# An antibody Fv against a phage VRR-NUC domain protein

The starting Fv sat across the N-terminal tail and adjoining helix of its target, a VRR-NUC domain containing protein from an uncultured Caudovirales phage. All structures here were modelled, so every effect on binding is a prediction, not a measurement.

Target: MIPISEAAFLQQVKALAYIHGWAFHHASPTQTAKGRWLTSGAPGFPDLVMAHPERGVIMAELKTTKGKTTAAQDGWMRALAPHVECYLWRPEDLTDIERRLSQC

Starting design: VH: EVKLEESGGGLVQPGGSMKLSCVASGFTDDDYIMNWVRQSPEKGLEWVAEIDPNDPDGVTYYAESVKGRFTISSDKSKRSVYLQMNNLRAEDTGIYFCSLLILPDLYWGQGTLVTVSS VL: QAVVTQESALTTSPGETVTLTCRSSTGAIRLGHLLNWVQEKPDHLFTGLIGGAIVRRPGVPARFSGSLIGDKAALTITGAQTDDEAIYFCALVGNSGLVFGGGTKLTVL

The two are predicted to dock like this:
Amino acid sequence: MIPISEAAFLQQVKALAYIHGWAFHHASPTQTAKGRWLTSGAPGFPDLVMAHPERGVIMAELKTTKGKTTAAQDGWMRALAPHVECYLWRPEDLTDIERRLSQC
Amino acid sequence: EVKLEESGGGLVQPGGSMKLSCVASGFTDDDYIMNWVRQSPEKGLEWVAEIDPNDPDGVTYYAESVKGRFTISSDKSKRSVYLQMNNLRAEDTGIYFCSLLILPDLYWGQGTLVTVSS
Amino acid sequence: QAVVTQESALTTSPGETVTLTCRSSTGAIRLGHLLNWVQEKPDHLFTGLIGGAIVRRPGVPARFSGSLIGDKAALTITGAQTDDEAIYFCALVGNSGLVFGGGTKLTVL
Repeated sequence: MIPISEAAFLQQVKALAYIHGWAFHHASPTQTAKGRWLTSGAPGFPDLVMAHPERGVIMAELKTTKGKTTAAQDGWMRALAPHVECYLWRPEDLTDIERRLSQC
Repeated sequence: EVKLEESGGGLVQPGGSMKLSCVASGFTDDDYIMNWVRQSPEKGLEWVAEIDPNDPDGVTYYAESVKGRFTISSDKSKRSVYLQMNNLRAEDTGIYFCSLLILPDLYWGQGTLVTVSS
Repeated sequence: QAVVTQESALTTSPGETVTLTCRSSTGAIRLGHLLNWVQEKPDHLFTGLIGGAIVRRPGVPARFSGSLIGDKAALTITGAQTDDEAIYFCALVGNSGLVFGGGTKLTVL
């Protein structure tokens, strides 16, 4: 069995957010004309921010089933968790993700 | 309007090589997945390969039937995806479609015919 | 790997309501599986109808609707027309890439 790609998992999460009316922001790397990859913002900041007028604000980092977080990601999650609903989501969480995005 | 245009198909002998191209336009979302899908009378629709053009790590995924023989690649600046097919076999014969997954929708091109025959 | 099962063929008449189904061997089809319904007409012309199991694509006639019923996904054509005669595939996001059903040949007589 080939594990689900992080890109495919992002598509699943983004589609659920779309269907349930969430504003959705995903920070994507960009590529320069010379082929170098750039990211904006602080290293380790969560890739996803979602907001719904009645259901809240969520920040999330997506990983494959076996993907690892970096120290920068862990640091951001620790700083954010007391103040905002913040998740590390993996493909096995998909049912829980769907439940959360559909709830008021 | 999302548009996908495949090219590069044709007749090739077993053991030969061929490169397919697909140009995608009509969308602004950076969260998309490019796929190659093929259709044959014997197997119906079969997913072949996947790439996220925005993945800096360049991770690609392949169906088991083509792994080690086919290579998917992309050129984000041209909104293009390619399929390099090596060591072609008769069972690789089919119509190859470029497909684009942008939520919640799957978009299709017109297909390009690949025939592997002597 | 998931096996996606569809009826091999269905026959209907103009004006009738017909429902095509799609079932996954791995369990109930949910919204997060991103099920798509795709129409194939001659010669190998594929047109997307429904995405995310329930979202009709812009420009697709209102007679086409997608739903989740029990463990299955369903495509319902309310008031079938003769030019709806086609092969209909469902596709979902599997472990890696897309998993397709075998297709349902719909005949409208």

Numbering is sequential along each chain. H: and L: mark the heavy and light chains, and target residues have no prefix.

H:D29 and H:D31 formed salt bridges with K14, while H:I33, H:L101, H:L103 and L:L34 lay along the helix around Q11. L:L31 reached I19, and CDR-L3 held the tail at I4. This design was the first baseline, meaning the best so far, on which each trial was built.

## The helix face and its rim

Trial 1 combined H:L103→P + L:R30→D + L:G32→Q + L:G52→P. The leucine had covered K14 and A15, with a backbone hydrogen bond to Q11. L:G32 had bonded to Q12, L:R30 had grazed T95 and E98, and L:G52 had brushed I19. The variant underperformed in silico. No reliable pose emerged, though the prolines may have strained their loops.

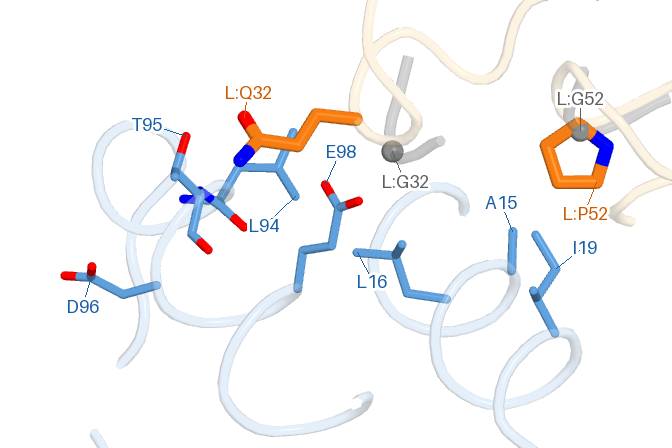
L:G32→Q and L:G52→P near L16, I19 and L94, overlaid on the baseline pose, with old side chains gray, new ones orange and target residues blue. Only one of the repeated predictions is pictured each time, with dashes for its possible hydrogen bonds; some don't hold up in repeat predictions, and the text doesn't count them.

Trial 2, H:D30→Y + H:N54→V, replaced residues in glancing contact with S28 and with P29 and W37, respectively. Predicted binding was reduced. The Fv could not be placed with confidence, leaving the cause unclear.

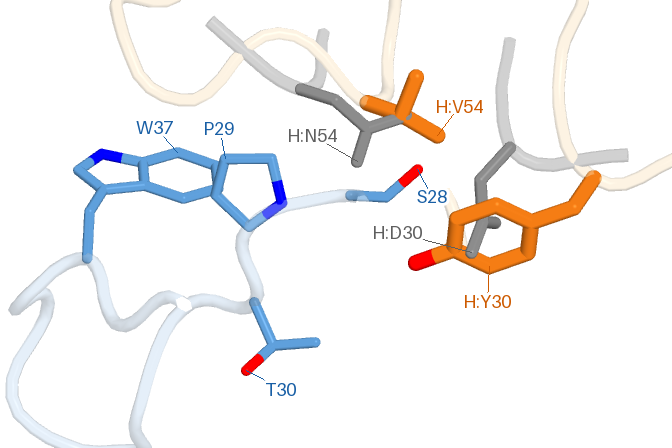
H:D30→Y and H:N54→V beside S28, P29 and W37.

In trial 3, H:L103→K + L:L31→Q exchanged the leucines resting on K14 and A15 and on I19. The pair was computed to be unfavorable. The pose was uncertain, but a lysine near K14 could plausibly be repelled.

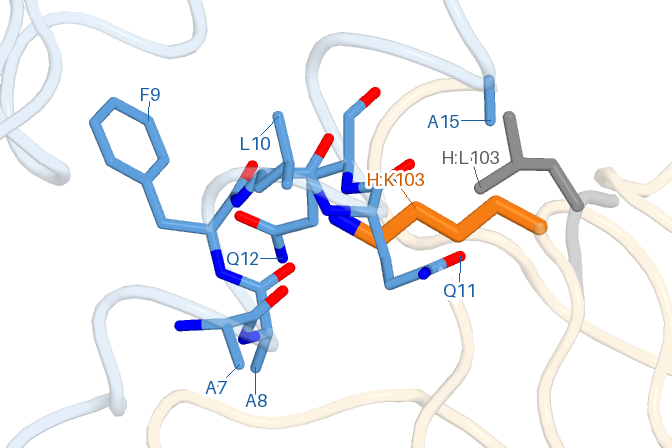
H:L103→K near Q11 and A15, overlaid on the baseline pose.

Trial 4 made H:D31→E + L:V93→Y. The aspartate had engaged L10, Q11, K14, H26 and S28, and the valine had leaned on I4. The modelled interface improved greatly, making this the baseline. The glutamate kept K14 and H26, while the tyrosine lay against A8 and bonded to Q12 through its backbone. L:R30 also settled against E98. The tyrosine's hold on the helix may explain the gain, though neither substitution was tested alone.

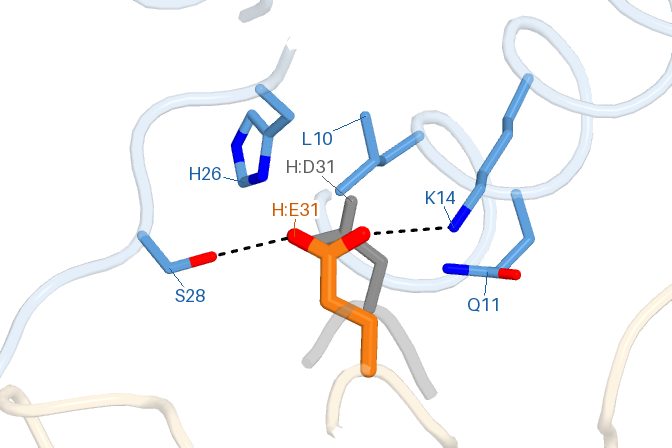
H:D31→E among L10, Q11, K14, H26 and S28.

Trial 5 tested H:I33→Q + L:H33→N, where the isoleucine had covered A7, A8 and Q11 and the histidine had skimmed Q12 and L94. Predicted binding fell sharply, and no dependable pose remained. A polar amide probably suited the alanine patch poorly.

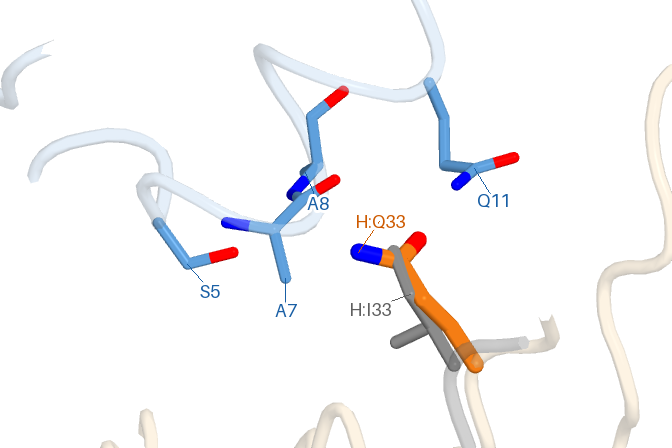
H:I33→Q near A7, A8 and Q11, overlaid on the baseline pose.

H:D55→W + L:S96→G, in trial 6, altered marginal contacts with W37 and with I2, P3 and I4, respectively. The variant underperformed badly in silico. It gave no trustworthy pose, and such faint original contacts did not explain the loss.

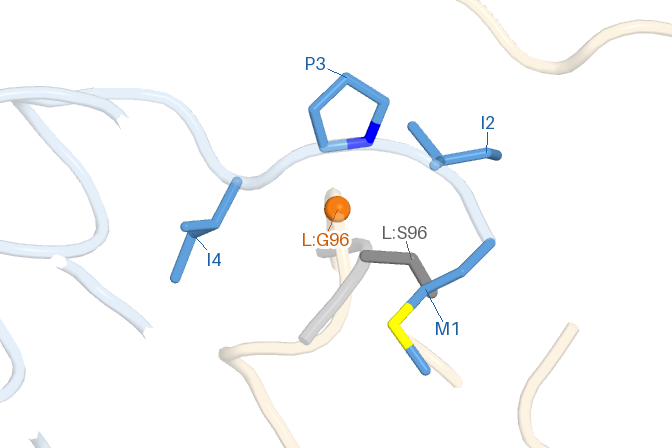
L:S96→G beside the target's M1 through I4.

## The helix from A7 to I19

Trial 7 brought H:D52→F + H:L101→Q + L:L31→R + L:Y93→H, at residues touching A7, Q11, I19, and A8 and Q12, in that order. The modelled interface deteriorated. The phenylalanine reached A7 and A8 and the arginine paired with E98, but the glutamine and histidine made no lasting contact, and H:I33 left both alanines. Lost helix packing seemingly outweighed the new salt bridge.

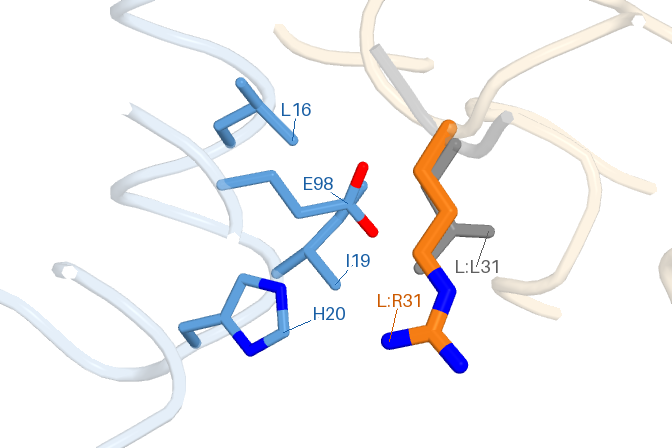
L:L31→R among L16, I19, H20 and E98.

Trial 8 paired H:Y32→V + L:L31→F. The tyrosine had no consistent target contact, and the leucine lay on I19. This variant outperformed the baseline in silico and replaced it. The valine stayed clear of the target, the phenylalanine kept I19, and L:N95 lost its backbone bond to I4. A broader nonpolar surface on I19 may have helped, as might an indirect effect of the valine.

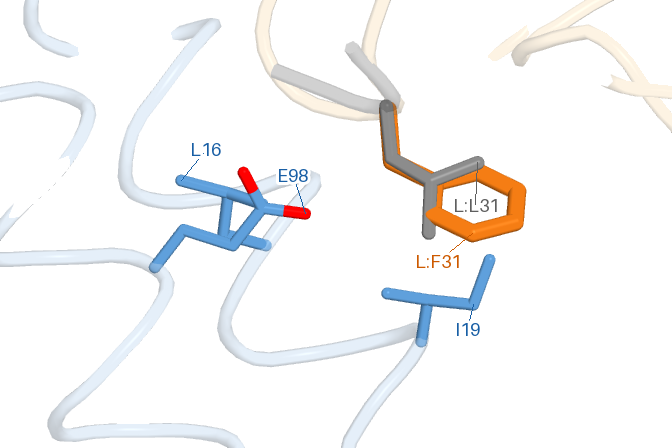
L:L31→F near L16, I19 and E98.

Trial 9 was H:E31→S + H:N54→W. The glutamate had held K14 and H26, while the asparagine only brushed W37. Predicted binding was reduced. Serine hydrogen-bonded to Q11 and tryptophan still only brushed W37, so the missing salt bridge was the likeliest cost.

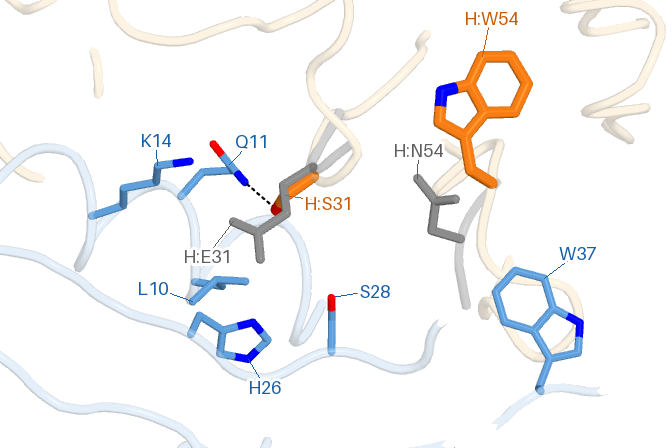
H:E31→S and H:N54→W, with Q11, K14, H26 and W37.

In trial 10, L:F31→Y + L:G32→D changed the ring on I19 and the glycine whose backbone bonded to Q12. The result was computed to be strongly unfavorable. Both contacts survived, but the aspartate pressed against L16 and L94, close to E98, and L:R30 lost its salt bridge to E98. Charge repulsion was a likely contributor.

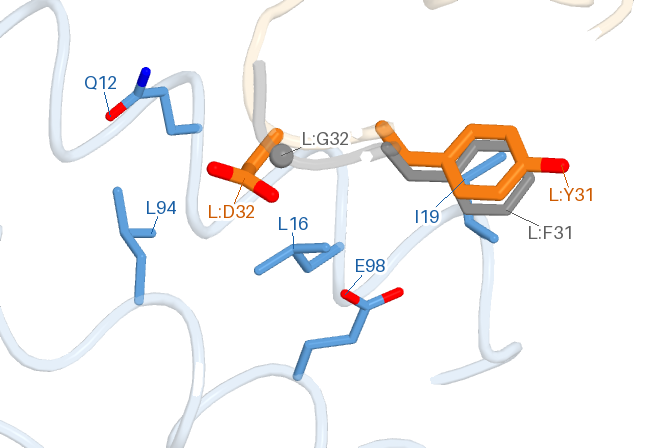
L:F31→Y and L:G32→D near Q12, L16, I19, L94 and E98.

## The start of the helix and the tail

Trial 11 combined H:E31→D + H:I33→L + H:D52→Y + L:G97→A. These residues had touched, in order, K14 and H26; A7, A8 and Q11; A7; and, faintly, I2 and I4. Predicted binding was improved, and all four were carried forward. The restored aspartate bound K14 and Q11, the leucine covered A8 and Q11, and the tyrosine spanned A7 and L10. The alanine nestled against I2 with a backbone-to-backbone hydrogen bond, L:N95 regained I4, and L:G94 bonded to Q12. Fuller helix coverage and a better-held tail may both have contributed.

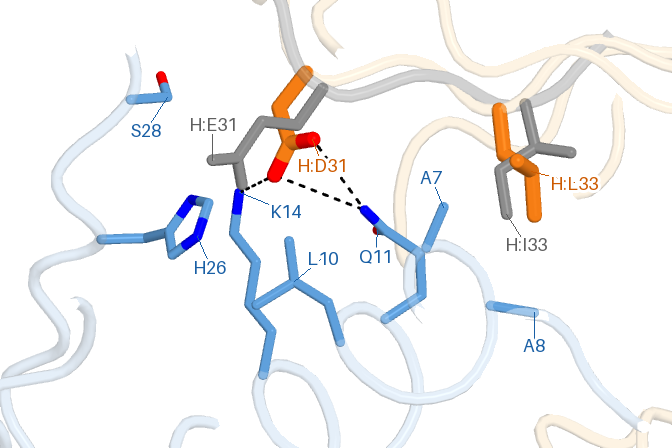
H:E31→D and H:I33→L with A7, A8, Q11 and K14.

Trial 12, H:E50→D + H:L101→F, changed a hydrogen-bond partner of S5 and a leucine against Q11. The modelled interface deteriorated markedly. The aspartate lost S5, presumably being too short, and the phenylalanine hardly met Q11. H:D31 and H:L103 lost contacts with Q11 too, suggesting that the ring disturbed the fit there.

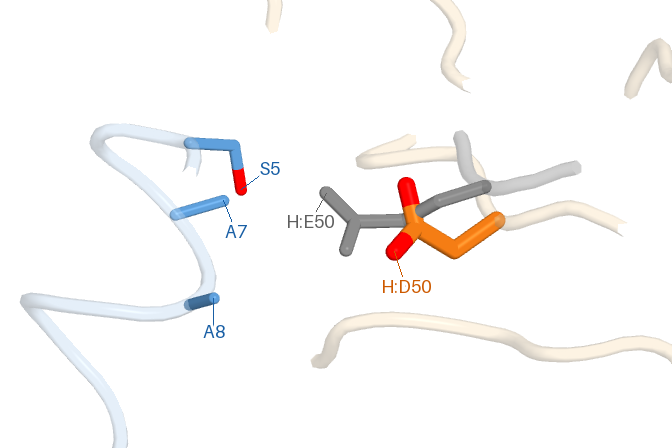
H:E50→D near S5, A7 and A8.

Trial 13 introduced H:Y52→D + L:G32→Y + L:N95→D + L:S96→D. The tyrosine had covered A7 and L10, the glycine had bonded to Q12, and the other two had rested on M1, with L:N95 also bonded to I4. The set underperformed in silico. The new tyrosine reached L16, L94 and E98, but the aspartates gave up packing on L10 and M1, probably a poor trade.

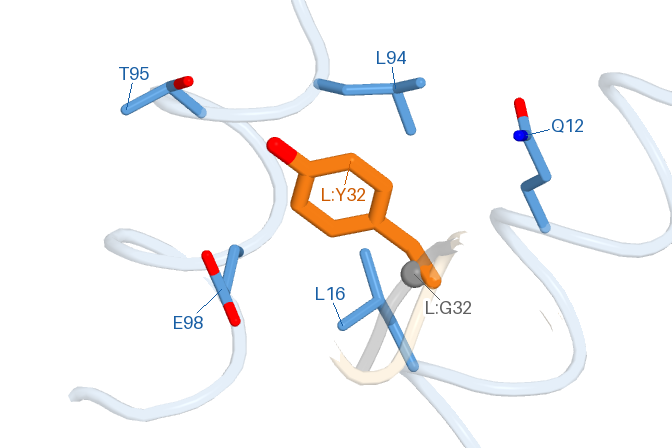
L:G32→Y among Q12, L16, L94 and E98.

## Around K14, I19 and E98

Trial 14 made H:D31→R + L:F31→W, replacing the partner of K14 and Q11 and the ring on I19. Predicted binding was greatly reduced, with no credible pose. Putting a positive charge opposite K14 was a plausible cause.

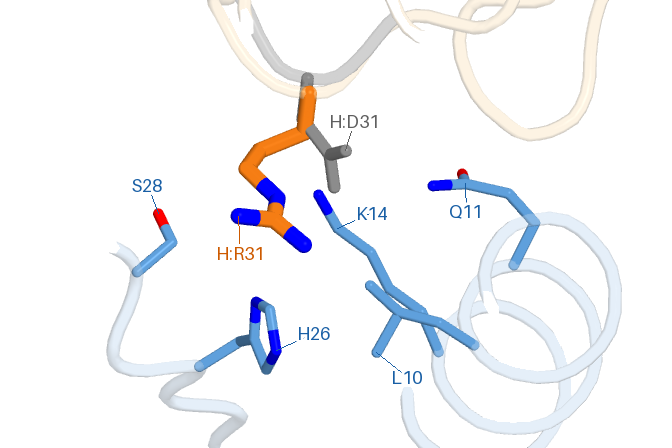
H:D31→R near Q11, K14 and H26, overlaid on the baseline pose.

Trial 15 tried H:Y52→N + L:F31→M + L:G32→H + L:N95→M, at residues contacting A7 and L10, I19, Q12, and M1 and I4, respectively. The combination was computed to be unfavorable. L:M31 kept I19, L:H32 reached L16 and L94, and L:M95 traded M1 for P91 and E92. H:N52 missed L10, which again may have mattered.

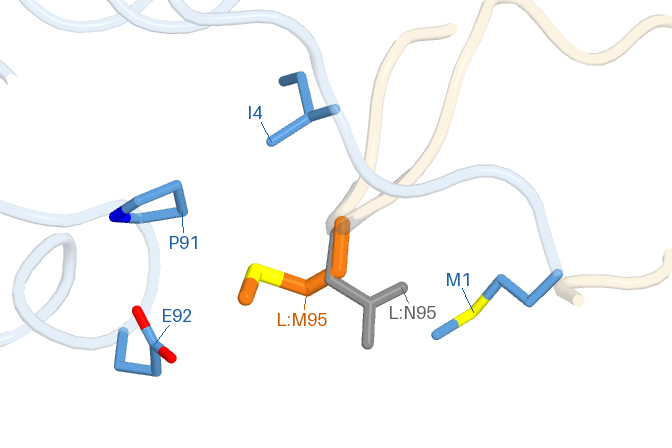
L:N95→M with M1, I4, P91 and E92.

In trial 16, H:L103→N + L:F31→W replaced the leucine on Q11, K14 and A15 and the ring on I19. Predicted binding was essentially unchanged, so the baseline stayed. The asparagine hydrogen-bonded to Q11, perhaps offsetting its lost contact with A15, and the tryptophan kept I19. Tolerance of tryptophan here pointed to the arginine as trial 14's main problem.

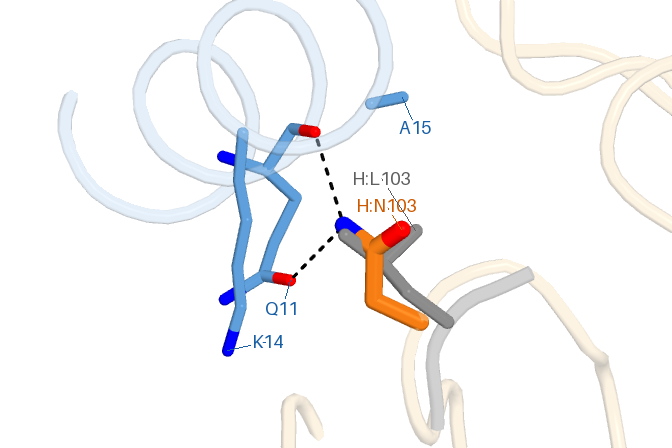
H:L103→N beside Q11, K14 and A15.

Trial 17 was L:R30→K + L:G94→E. The arginine had formed a salt bridge with E98, and the glycine's backbone had bonded to Q12. The modelled interface deteriorated severely. Lysine scarcely reached E98, and glutamate found no stable partner. Lysine's shorter reach or the loss of glycine's flexibility could have been responsible.

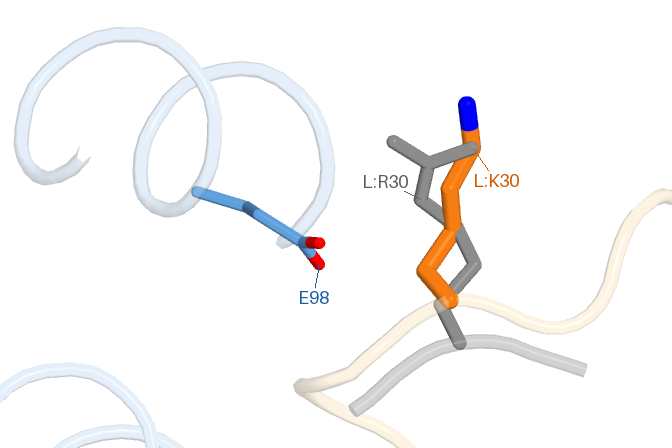
L:R30→K next to E98.

## The whole interface

The best design came from trial 11 and far outperformed the start in silico, with a confidently modelled interface. It carried H:Y32→V + H:I33→L + H:D52→Y + L:L31→F + L:V93→Y + L:G97→A.

Final design: VH: EVKLEESGGGLVQPGGSMKLSCVASGFTDDDVLMNWVRQSPEKGLEWVAEIYPNDPDGVTYYAESVKGRFTISSDKSKRSVYLQMNNLRAEDTGIYFCSLLILPDLYWGQGTLVTVSS VL: QAVVTQESALTTSPGETVTLTCRSSTGAIRFGHLLNWVQEKPDHLFTGLIGGAIVRRPGVPARFSGSLIGDKAALTITGAQTDDEAIYFCALYGNSALVFGGGTKLTVL

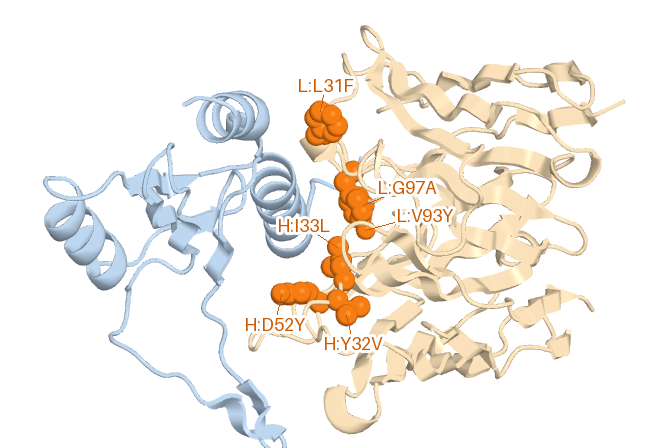
The final complex, with the target pale blue, the binder pale orange and side chains that differ from the start as orange spheres.

Because substitutions came in groups, individual preferences remained inferences. The predictions favored an acid at H:31 facing K14, arginine at L:30 facing E98, and glutamate at H:50 reaching S5. Along the helix they favored aliphatic side chains at H:33 and H:101, tyrosines at H:52 and L:93, and a nonpolar ring at L:31 on I19. H:103 accepted leucine or asparagine. Backbone hydrogen bonds held Q12 and the tail, with glycine preferred at L:32 and L:94, asparagine at L:95 and alanine at L:97.

The predictions argued against positive charge near K14, negative charge near E98, polar replacements over A7 and A8, and larger side chains in place of the glycines bonding to Q12.